Designing a minibinder against a Zoogloea FeeM-domain protein

The binder covers an exposed strand edge and an adjoining helical surface on its target, an N-acyl amino acid synthase FeeM catalytic core domain-containing protein from Zoogloea. Everything said here about structures and binding outcomes comes from computation, not measurement.

Target sequence: MRQLIERRYAWRGLPAHPESCSPANSITLAASCGEEVFGTATLGLDGPGGLHADQLYSHELALLRGPGVRLCEITRLALDTPHNTLEVLGSLFNLIYIHGRLIRGATDLVIEVHPRHVGFYRRMLGFVQLGEEKPCPRVGNAPAVLLHLDLSHVDRQIALLEVTPSCEARSLYTYFLSSDEQEDVLSACG

Starting binder, 64 residues: MYNIYPTLDFKDKDGKPVGTIKGQIPLENEKDFKEALKESKILKEVWKRKFEKRGYLLEYKIEI

Predicted complex (target, then binder):
């Protein structure tokens, strides 16, 4: 499964397109309950224009960049818990994973989040803090930290749930497509 | 410029609304658009099966 996905999505060499009036190749998702939006996410791929996260964390991102590394980021990430259901949140992140990892071939995902949310992302998705707290001008100098997720970790979590379904009952990965379901998507597109 | 607008409506086992995901997928050319639309239609069927197995109802719409 994983080798087939990697062969299908070998790095395309396309330049990243930071927002310049044409958001082509970006994917934006919004999750709501009724009229209340409780989660948003915009997926962006790294390229010559860099990532939004380079504004605060260019040093940390430079250390990640290297042979075989294809960064992506989520911007406009906002979650309003506890009114969310895990099915909807898990599905939102599964869509991000499908588009970023499986379709676009990303290897590493970064996010800038308020420090109060670090525990949630660490516990539910396995993010690790990479950059220290800094004021973020884009959100009125509210504090932000940089978190990192190795997308091969996501691959392993999906595979683990197929063998031991009960072990990740509290993570969002229980709501992701299985390896077989992802293969159905990829092979039909190939 | 082309766009695909998926909408996912989640309902619990009793048919009560749980939440909605709305998306926008912009594509630069017709080739990428046709491929992405094919991917979206396949993903729709796969996700419907997954959530039906879990006892949830998923309404998945794809608009252009």
């Amino acid at each position: 499964m994983r080798q087939l996905i990697e062969r299908r999505y070998a790095w395309r060499g396309l330049p990243a397109h930071p927002e310049s009036c044409s958001p082509a190749n970006s994917i934006t998702l919004a999750a709501s309950c009724g009229e209340e939006v409780f989660g948003t996410a915009t997926l962006g791929l790294d390229g010559p224009g860099g990532l939004h996260a380079d504004q605060l964390y260019s040093h940390e991102l430079a250390l990640l960049r290297g042979p075989g590394v294809r960064l992506c980021e989520i911007t406009r990430l906002a979650l309003d818990t506890p009114h969310n259901t895990l099915e909807v949140l898990g599905s939102l992140f599964n869509l991000i994973y499908i588009h970023g990892r499986l379709i676009r071939g990303a290897t590493d995902l970064v996010i800038e989040v308020h420090p109060r949310h670090v525990g949630f992302y660490r516990r539910m998705l396995g993010f690790v803090q990479l950059g220290e707290e800094k004021p973020c001008p884009r959100v009125g100098n509210a504090p932000a930290v940089l978190l990192h997720l190795d997308l091969s970790h996501v691959d392993r979590q999906i595979a683990l749930l197929e063998v031991t379904p009960s072990c990740e009952a509290r993570s969002l990965y229980t709501y992701f497509l299985s390896s077989d379901e992802q293969e159905d998507v990829l092979s039909a597109c190939g | 410029m082309y766009n695909i607008y998926p909408t996912l409506d989640f309902k619990d086992k009793d048919g009560k609304p749980v939440g909605t995901i709305k998306g926008q997928i912009p594509l630069e050319n017709e080739k990428d658009f046709k491929e992405a639309l094919k991917e979206s239609k396949i993903l729709k069927e796969v996700w419907k099966r997954k959530f039906e197995k879990r006892g949830y109802l998923l309404e998945y719409k794809i608009e252009i």

The binder's second strand pairs with the target backbone at Thr28, Ala30 and Ser32. Its helix lies across target Leu95 and Leu177 and along the stretch from Glu181 to Cys189. Each design below modifies the baseline, meaning the best design up to that point.

1. E39Y, in the binder helix, raises predicted affinity. The glutamate rests against target Cys189; tyrosine keeps that contact, adds His99, Ile103 and Val185, and hydrogen bonds to His99. An aromatic ring probably suits this largely nonpolar patch better than a carboxylate does. This design becomes the baseline.

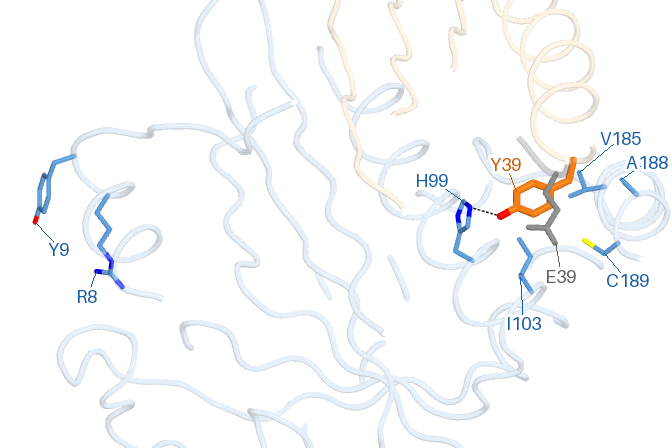
E39Y, with the old side chain gray, the new one orange, and target residues including His99, Ile103, Val185 and Cys189 blue. Dashes in these pictures mark polar contacts in a single prediction; the discussion ignores those that don't recur across predictions.

2. Q24E with I42L leaves computed binding about the same, so neither is kept. Binder position 24 still pairs with target Thr28 through its backbone, which needs no particular side chain. On the binder helix, Leu42 retains target Val185 but trades Asp184 and Ala188 for Leu177 and Glu181. Binder Glu28 gains a salt bridge to target Arg104 while Tyr39 leaves target His99, so gains and losses may cancel.

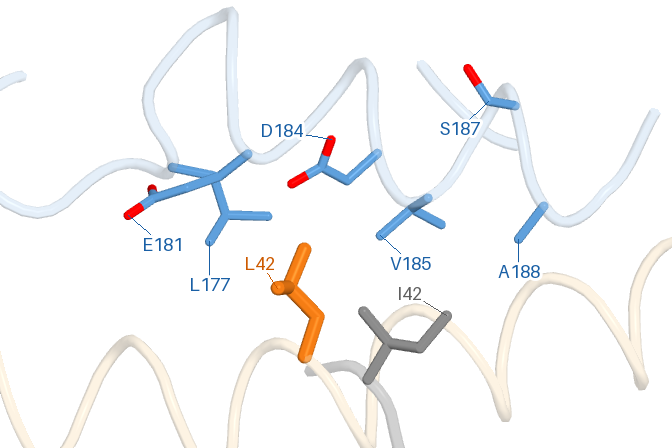
I42L beside target Leu177, Glu181, Asp184, Val185 and Ala188.

3. With I21F and W47L, predicted binding is weaker, and the baseline stands. On the pairing strand, Phe21 keeps the isoleucine's contacts with target Val88, Ser91 and Leu92 and adds Ala31 and Leu95. In the binder helix, Trp47 lies against target Asn94, Leu95, Ile98 and Leu177, a surface that leucine only grazes. Lost packing there or crowding at position 21 could be responsible.

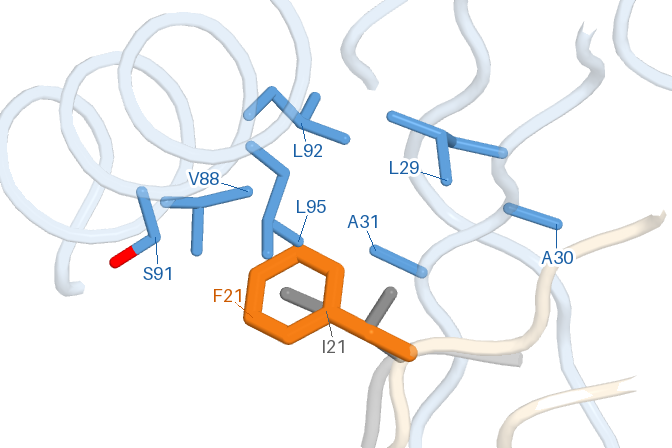
I21F among target Ala31, Val88, Ser91, Leu92 and Leu95.

4. The design carrying I25F and E35R scores below the baseline and is set aside. Strand residue Phe25 adds target Leu29 and Leu95 to the isoleucine's Ile27 and His99. Helix residue Arg35 stays on target Cys189 and hydrogen bonds to the Leu102 backbone. Binder Tyr39 loses target Cys189, but the changes are mostly gains and do not explain the decline.

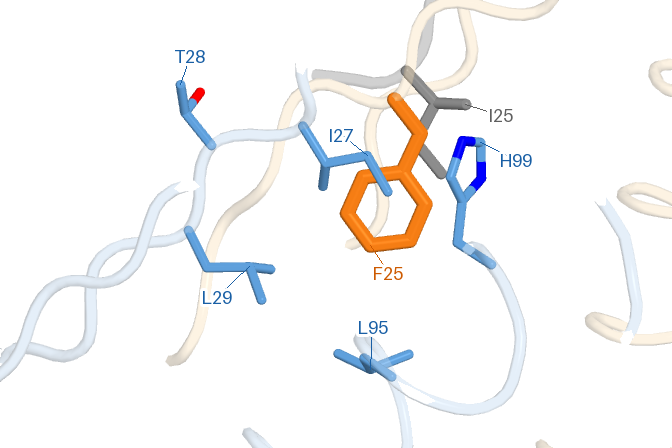
I25F with target Ile27, Leu29, Leu95 and His99.

5. Combining I21F, G23A and I25V makes predicted affinity fall sharply, and none is retained. All lie on the pairing strand. Phe21 leaves target Val88 and Ser91 for Leu29, Ala30, Ala31 and Leu95; Ala23 presses on target Leu29, which glycine only brushes; Val25 keeps the isoleucine's partners. The binder shifts, suggesting that the added bulk at 21 and 23 fits poorly against the target strand.

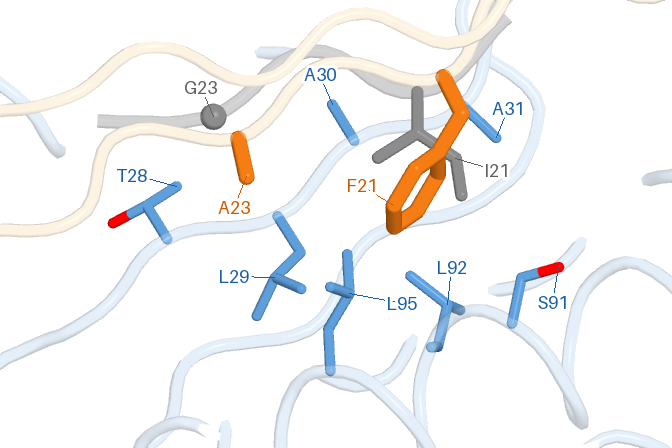
I21F and G23A near target Leu29, Ala30, Ala31, Leu92 and Leu95.

6. Y39K, I42P, K50H and F51Y, all in the helix, send computed binding down. Lys39 sits by target Ala188 and Cys189, giving up the tyrosine's His99, Ile103 and Val185. Pro42 keeps only target Ala188, and proline tends to disrupt helices. His50 replaces a salt bridge to target Glu181 with a hydrogen bond, and Tyr51 exchanges contact with target Glu87 for a hydrogen bond to Ser91. The losses at 39 and 42 are plausible causes, though neither is isolated. The baseline stays.

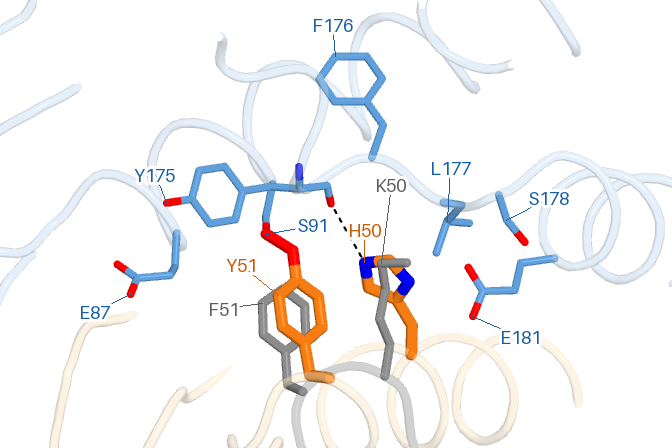
K50H and F51Y with target Glu87, Ser91, Tyr175, Leu177 and Glu181.

7. The design with E35W, Y39W and I42D is expected to be a weaker binder and is dropped. Trp35 adds target Gly190 to Cys189, but Trp39 lacks the tyrosine's contact with target Ile103 and its hydrogen bond to His99. Asp42 loses target Asp184 and Val185 and brings negative charge near an acidic stretch, which may add to the cost.

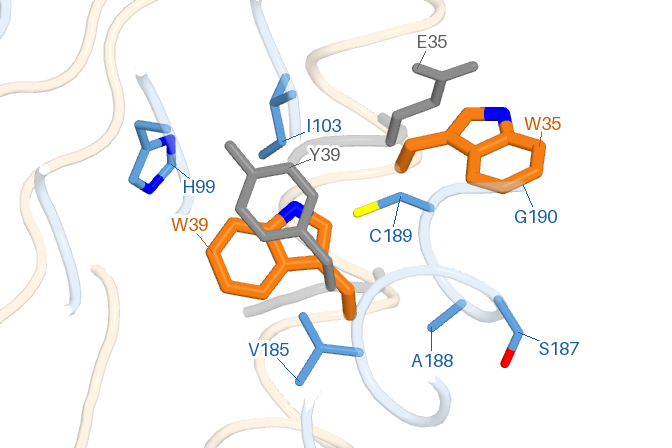
Y39W and E35W beside target His99, Ile103, Val185, Cys189 and Gly190.

8. After M1L, Q24S, K38Y and W47V, predicted affinity falls, leaving the baseline in place. At the binder's N-terminus, Leu1 loses target Ala24, while Ser24 preserves backbone pairing with target Thr28. In the helix, Tyr38 gains target Ile103 and Cys189, but Val47 merely skims target Leu95. The binder moves, and its Phe10 and Ile21 lose contacts with the target helix spanning Val88 to Leu92. That loosening may explain the result.

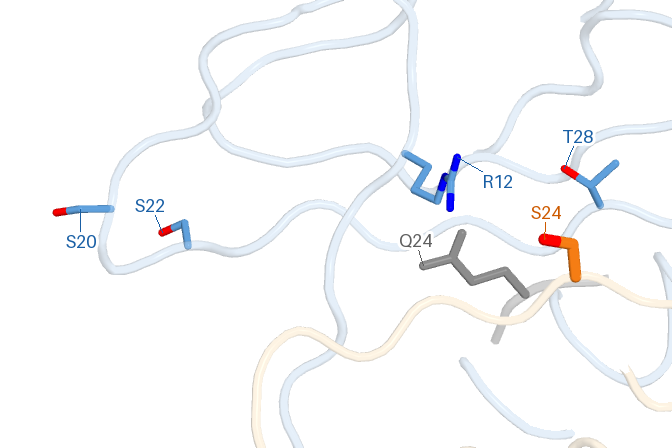
Q24S near target Arg12, Ser20, Ser22 and Thr28.

9. P26T with I42L gives stronger predicted binding, and both enter the baseline. Binder Pro26 rests on target Ala24, Ser26 and Ile27 but has no backbone NH to donate. Threonine has one, and forms backbone hydrogen bonds with target Asn25 and Ser26, extending the strand pairing. Leu42 keeps target Val185 and Ala188. Since I42L also appears in the neutral design 2, the longer pairing is the likelier explanation, although P26T is not tested alone.

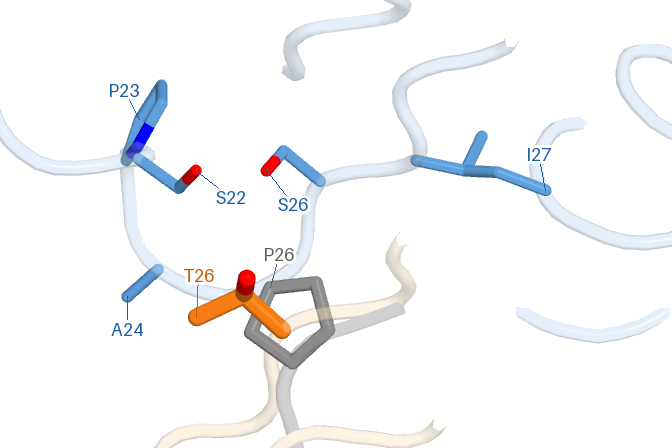
P26T alongside target Pro23, Ala24, Ser26 and Ile27.

10. K50H alone leaves predicted affinity essentially level and is not adopted. Both side chains reach from the binder helix to target Leu177 and Glu181. Histidine hydrogen bonds to Glu181 in place of the salt bridge and drops the bond to the target Phe176 backbone, so lysine's charge appears dispensable.

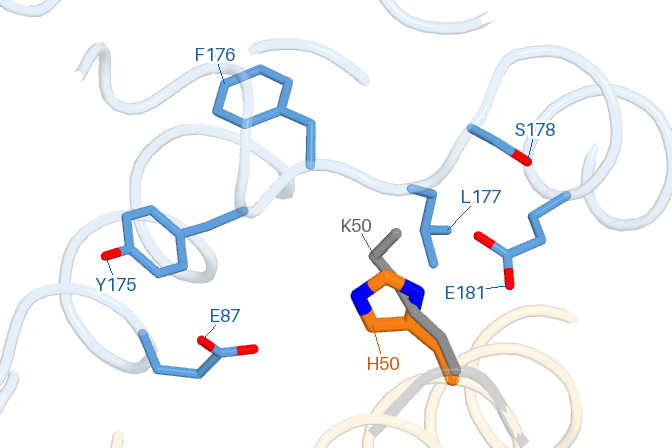
K50H with target Phe176, Leu177 and Glu181.

11. T20G, K22R, I25T and L42A together score about even with the baseline, which is unchanged. Strand residues Gly20 and Arg22 maintain backbone bonds to target Ser32 and Ala30, and Thr25 still touches target Ile27. In the helix, Ala42 keeps target Val185 but loses Ala188. Pairing through the backbone probably explains why positions 20 and 22 tolerate new side chains.

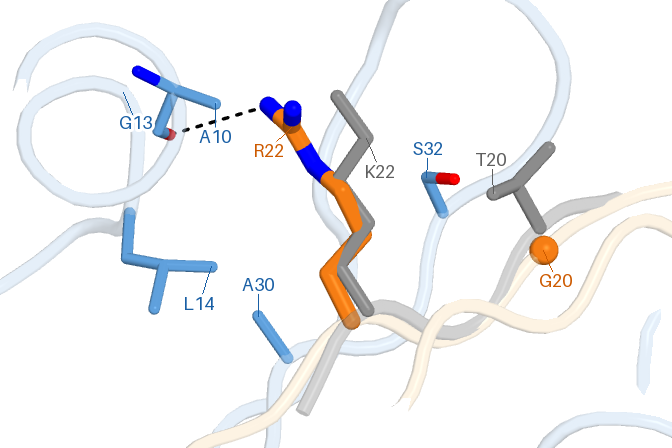
K22R and T20G near target Leu14, Ala30 and Ser32.

12. With I21R, L27Y and R49L, computed binding goes down steeply, and the design is discarded. It cannot be placed reliably on the target, so only the old contacts offer clues. Binder Ile21 sits among target Leu29, Ala31, Val88, Ser91 and Leu92, where burying arginine would probably be costly. Leu49 cannot make Arg49's salt bridge from the helix to target Asp184. Strand residue Leu27 has little contact to lose.

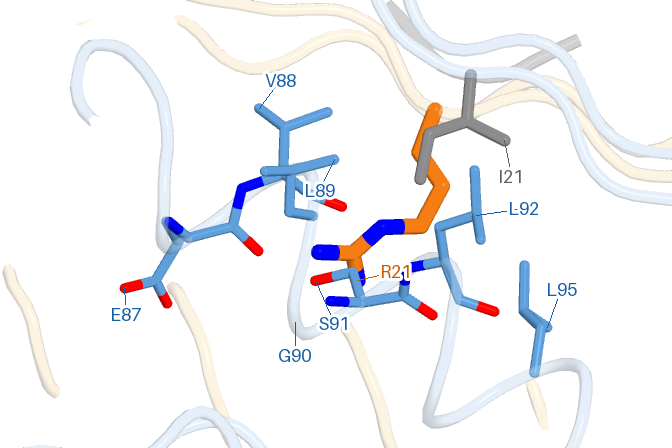
I21R laid onto the earlier design's pose, with target Val88, Ser91, Leu92 and Leu95.

13. Predicted affinity rises with L42A, K50H and L57I, and all three are carried forward. Ala42 holds target Val185 without Ala188, His50 hydrogen bonds to target Glu181, and position 57, on the third strand, has no consistent target contact before or after. Nearby, binder Lys38 bonds to the target Cys189 backbone and Tyr39 settles back against target His99. K50H is neutral alone and L42A belongs to a neutral set, so the gain may reflect subtle repacking; the contacts single out no cause.

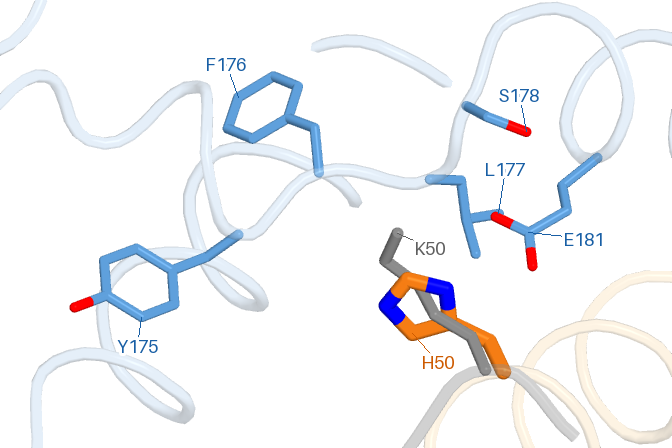
K50H beside target Tyr175, Leu177 and Glu181.

14. F10Y, L27R and E28H make no clear difference to computed binding and are not kept. On the first strand, Tyr10 retains target Val88 and hydrogen bonds to Ser91. Arg27, on the second, contacts target Asn25 but approaches the similarly charged Arg104. Loop residue His28 keeps target Ala24 and loses the glutamate's hydrogen bonds to Asn25. These effects may offset one another.

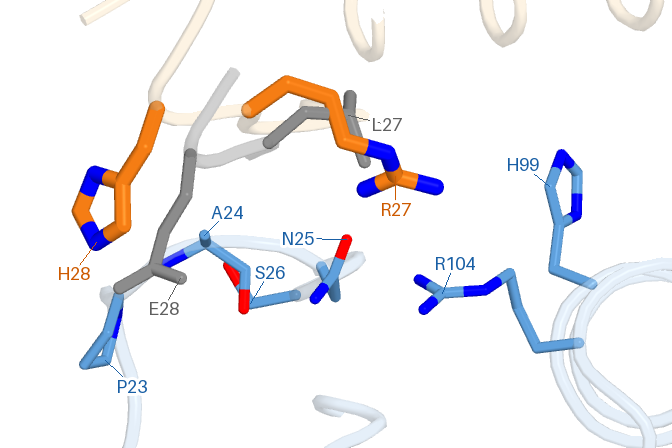
E28H and L27R with target Ala24, Asn25 and Arg104.

15. E30K, K41Y, W47M and F51L, all in the helix, yield a design expected to be a stronger binder, which becomes the baseline. Positions 30 and 41 remain without stable target contacts, and Leu51 touches target Glu87 as phenylalanine does. Met47 keeps target Leu177 but gives up Ser91, Asn94 and Leu95, while binder Leu8 and Ile21 now reach that Leu95. Binder Tyr39 gains target Leu186 and loses Ile98 and the His99 hydrogen bond. Flexible methionine may let its neighbours close in, but no substitution can be credited individually.

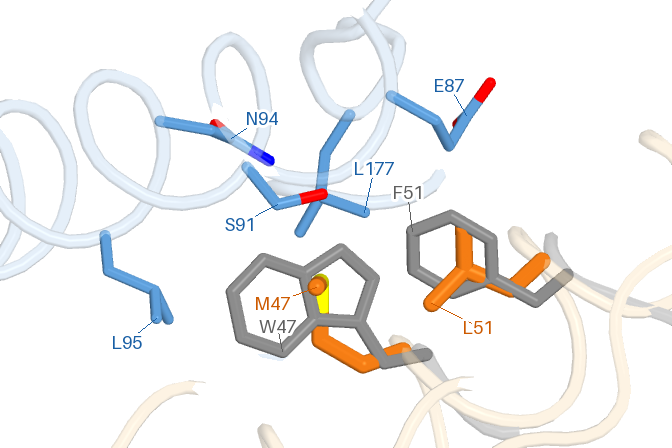
W47M and F51L among target Glu87, Ser91, Asn94, Leu95 and Leu177.

16. F10W, Y39R and R54K weaken predicted binding, so the baseline holds. Trp10 keeps target Val88 and Ser91. Arg39 retains target Ile103 and Leu186 and bonds to the Val185 and Leu186 backbone, but loses Cys189. At the end of the helix, Lys54 preserves the salt bridge to target Glu87 without the arginine's contact with Tyr175 or bond to the Thr174 backbone. The losses at either 39 or 54 could matter.

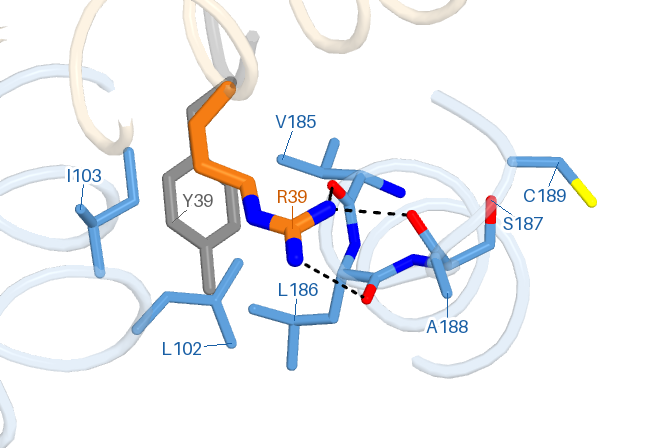
Y39R near target Ile103, Val185, Leu186 and Cys189.

Design 15 is the best overall, with a confidently modelled interface and far stronger predicted binding than the start. It carries P26T, E30K, E39Y, K41Y, I42A, W47M, K50H, F51L and L57I.

Final sequence: MYNIYPTLDFKDKDGKPVGTIKGQITLENKKDFKEALKYSYALKEVMKRHLEKRGYILEYKIEI

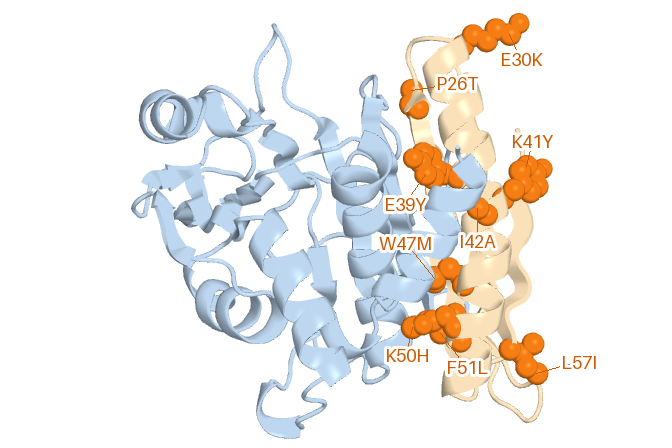
The final complex, with the target pale blue, the binder pale orange and side chains that differ from the start as orange spheres.

The predictions favor a binder strand whose backbone at 20, 22, 24 and 26 pairs with the target from Ser32 to Asn25. Side chains can vary at the first three, while 26 appears to benefit from a free backbone NH. Binder Leu8, Phe10 and Ile21 supply nonpolar cover around target Val88, Leu92 and Leu95. Tyrosine at 39, facing target Ile103 and Cys189, is the only substitution predicted to help on its own. Further along the helix, alanine suffices at 42 and methionine is accommodated at 47, while Arg49, His50, Lys53 and Arg54 meet the acidic target residues Asp184, Glu181 and Glu87.

The predictions argue against bulk or charge at 21, enlarging Gly23, replacing Tyr39 with lysine, arginine or tryptophan, proline or aspartate at 42, and leucine or valine at 47, though each of these cautions rests on designs with several substitutions.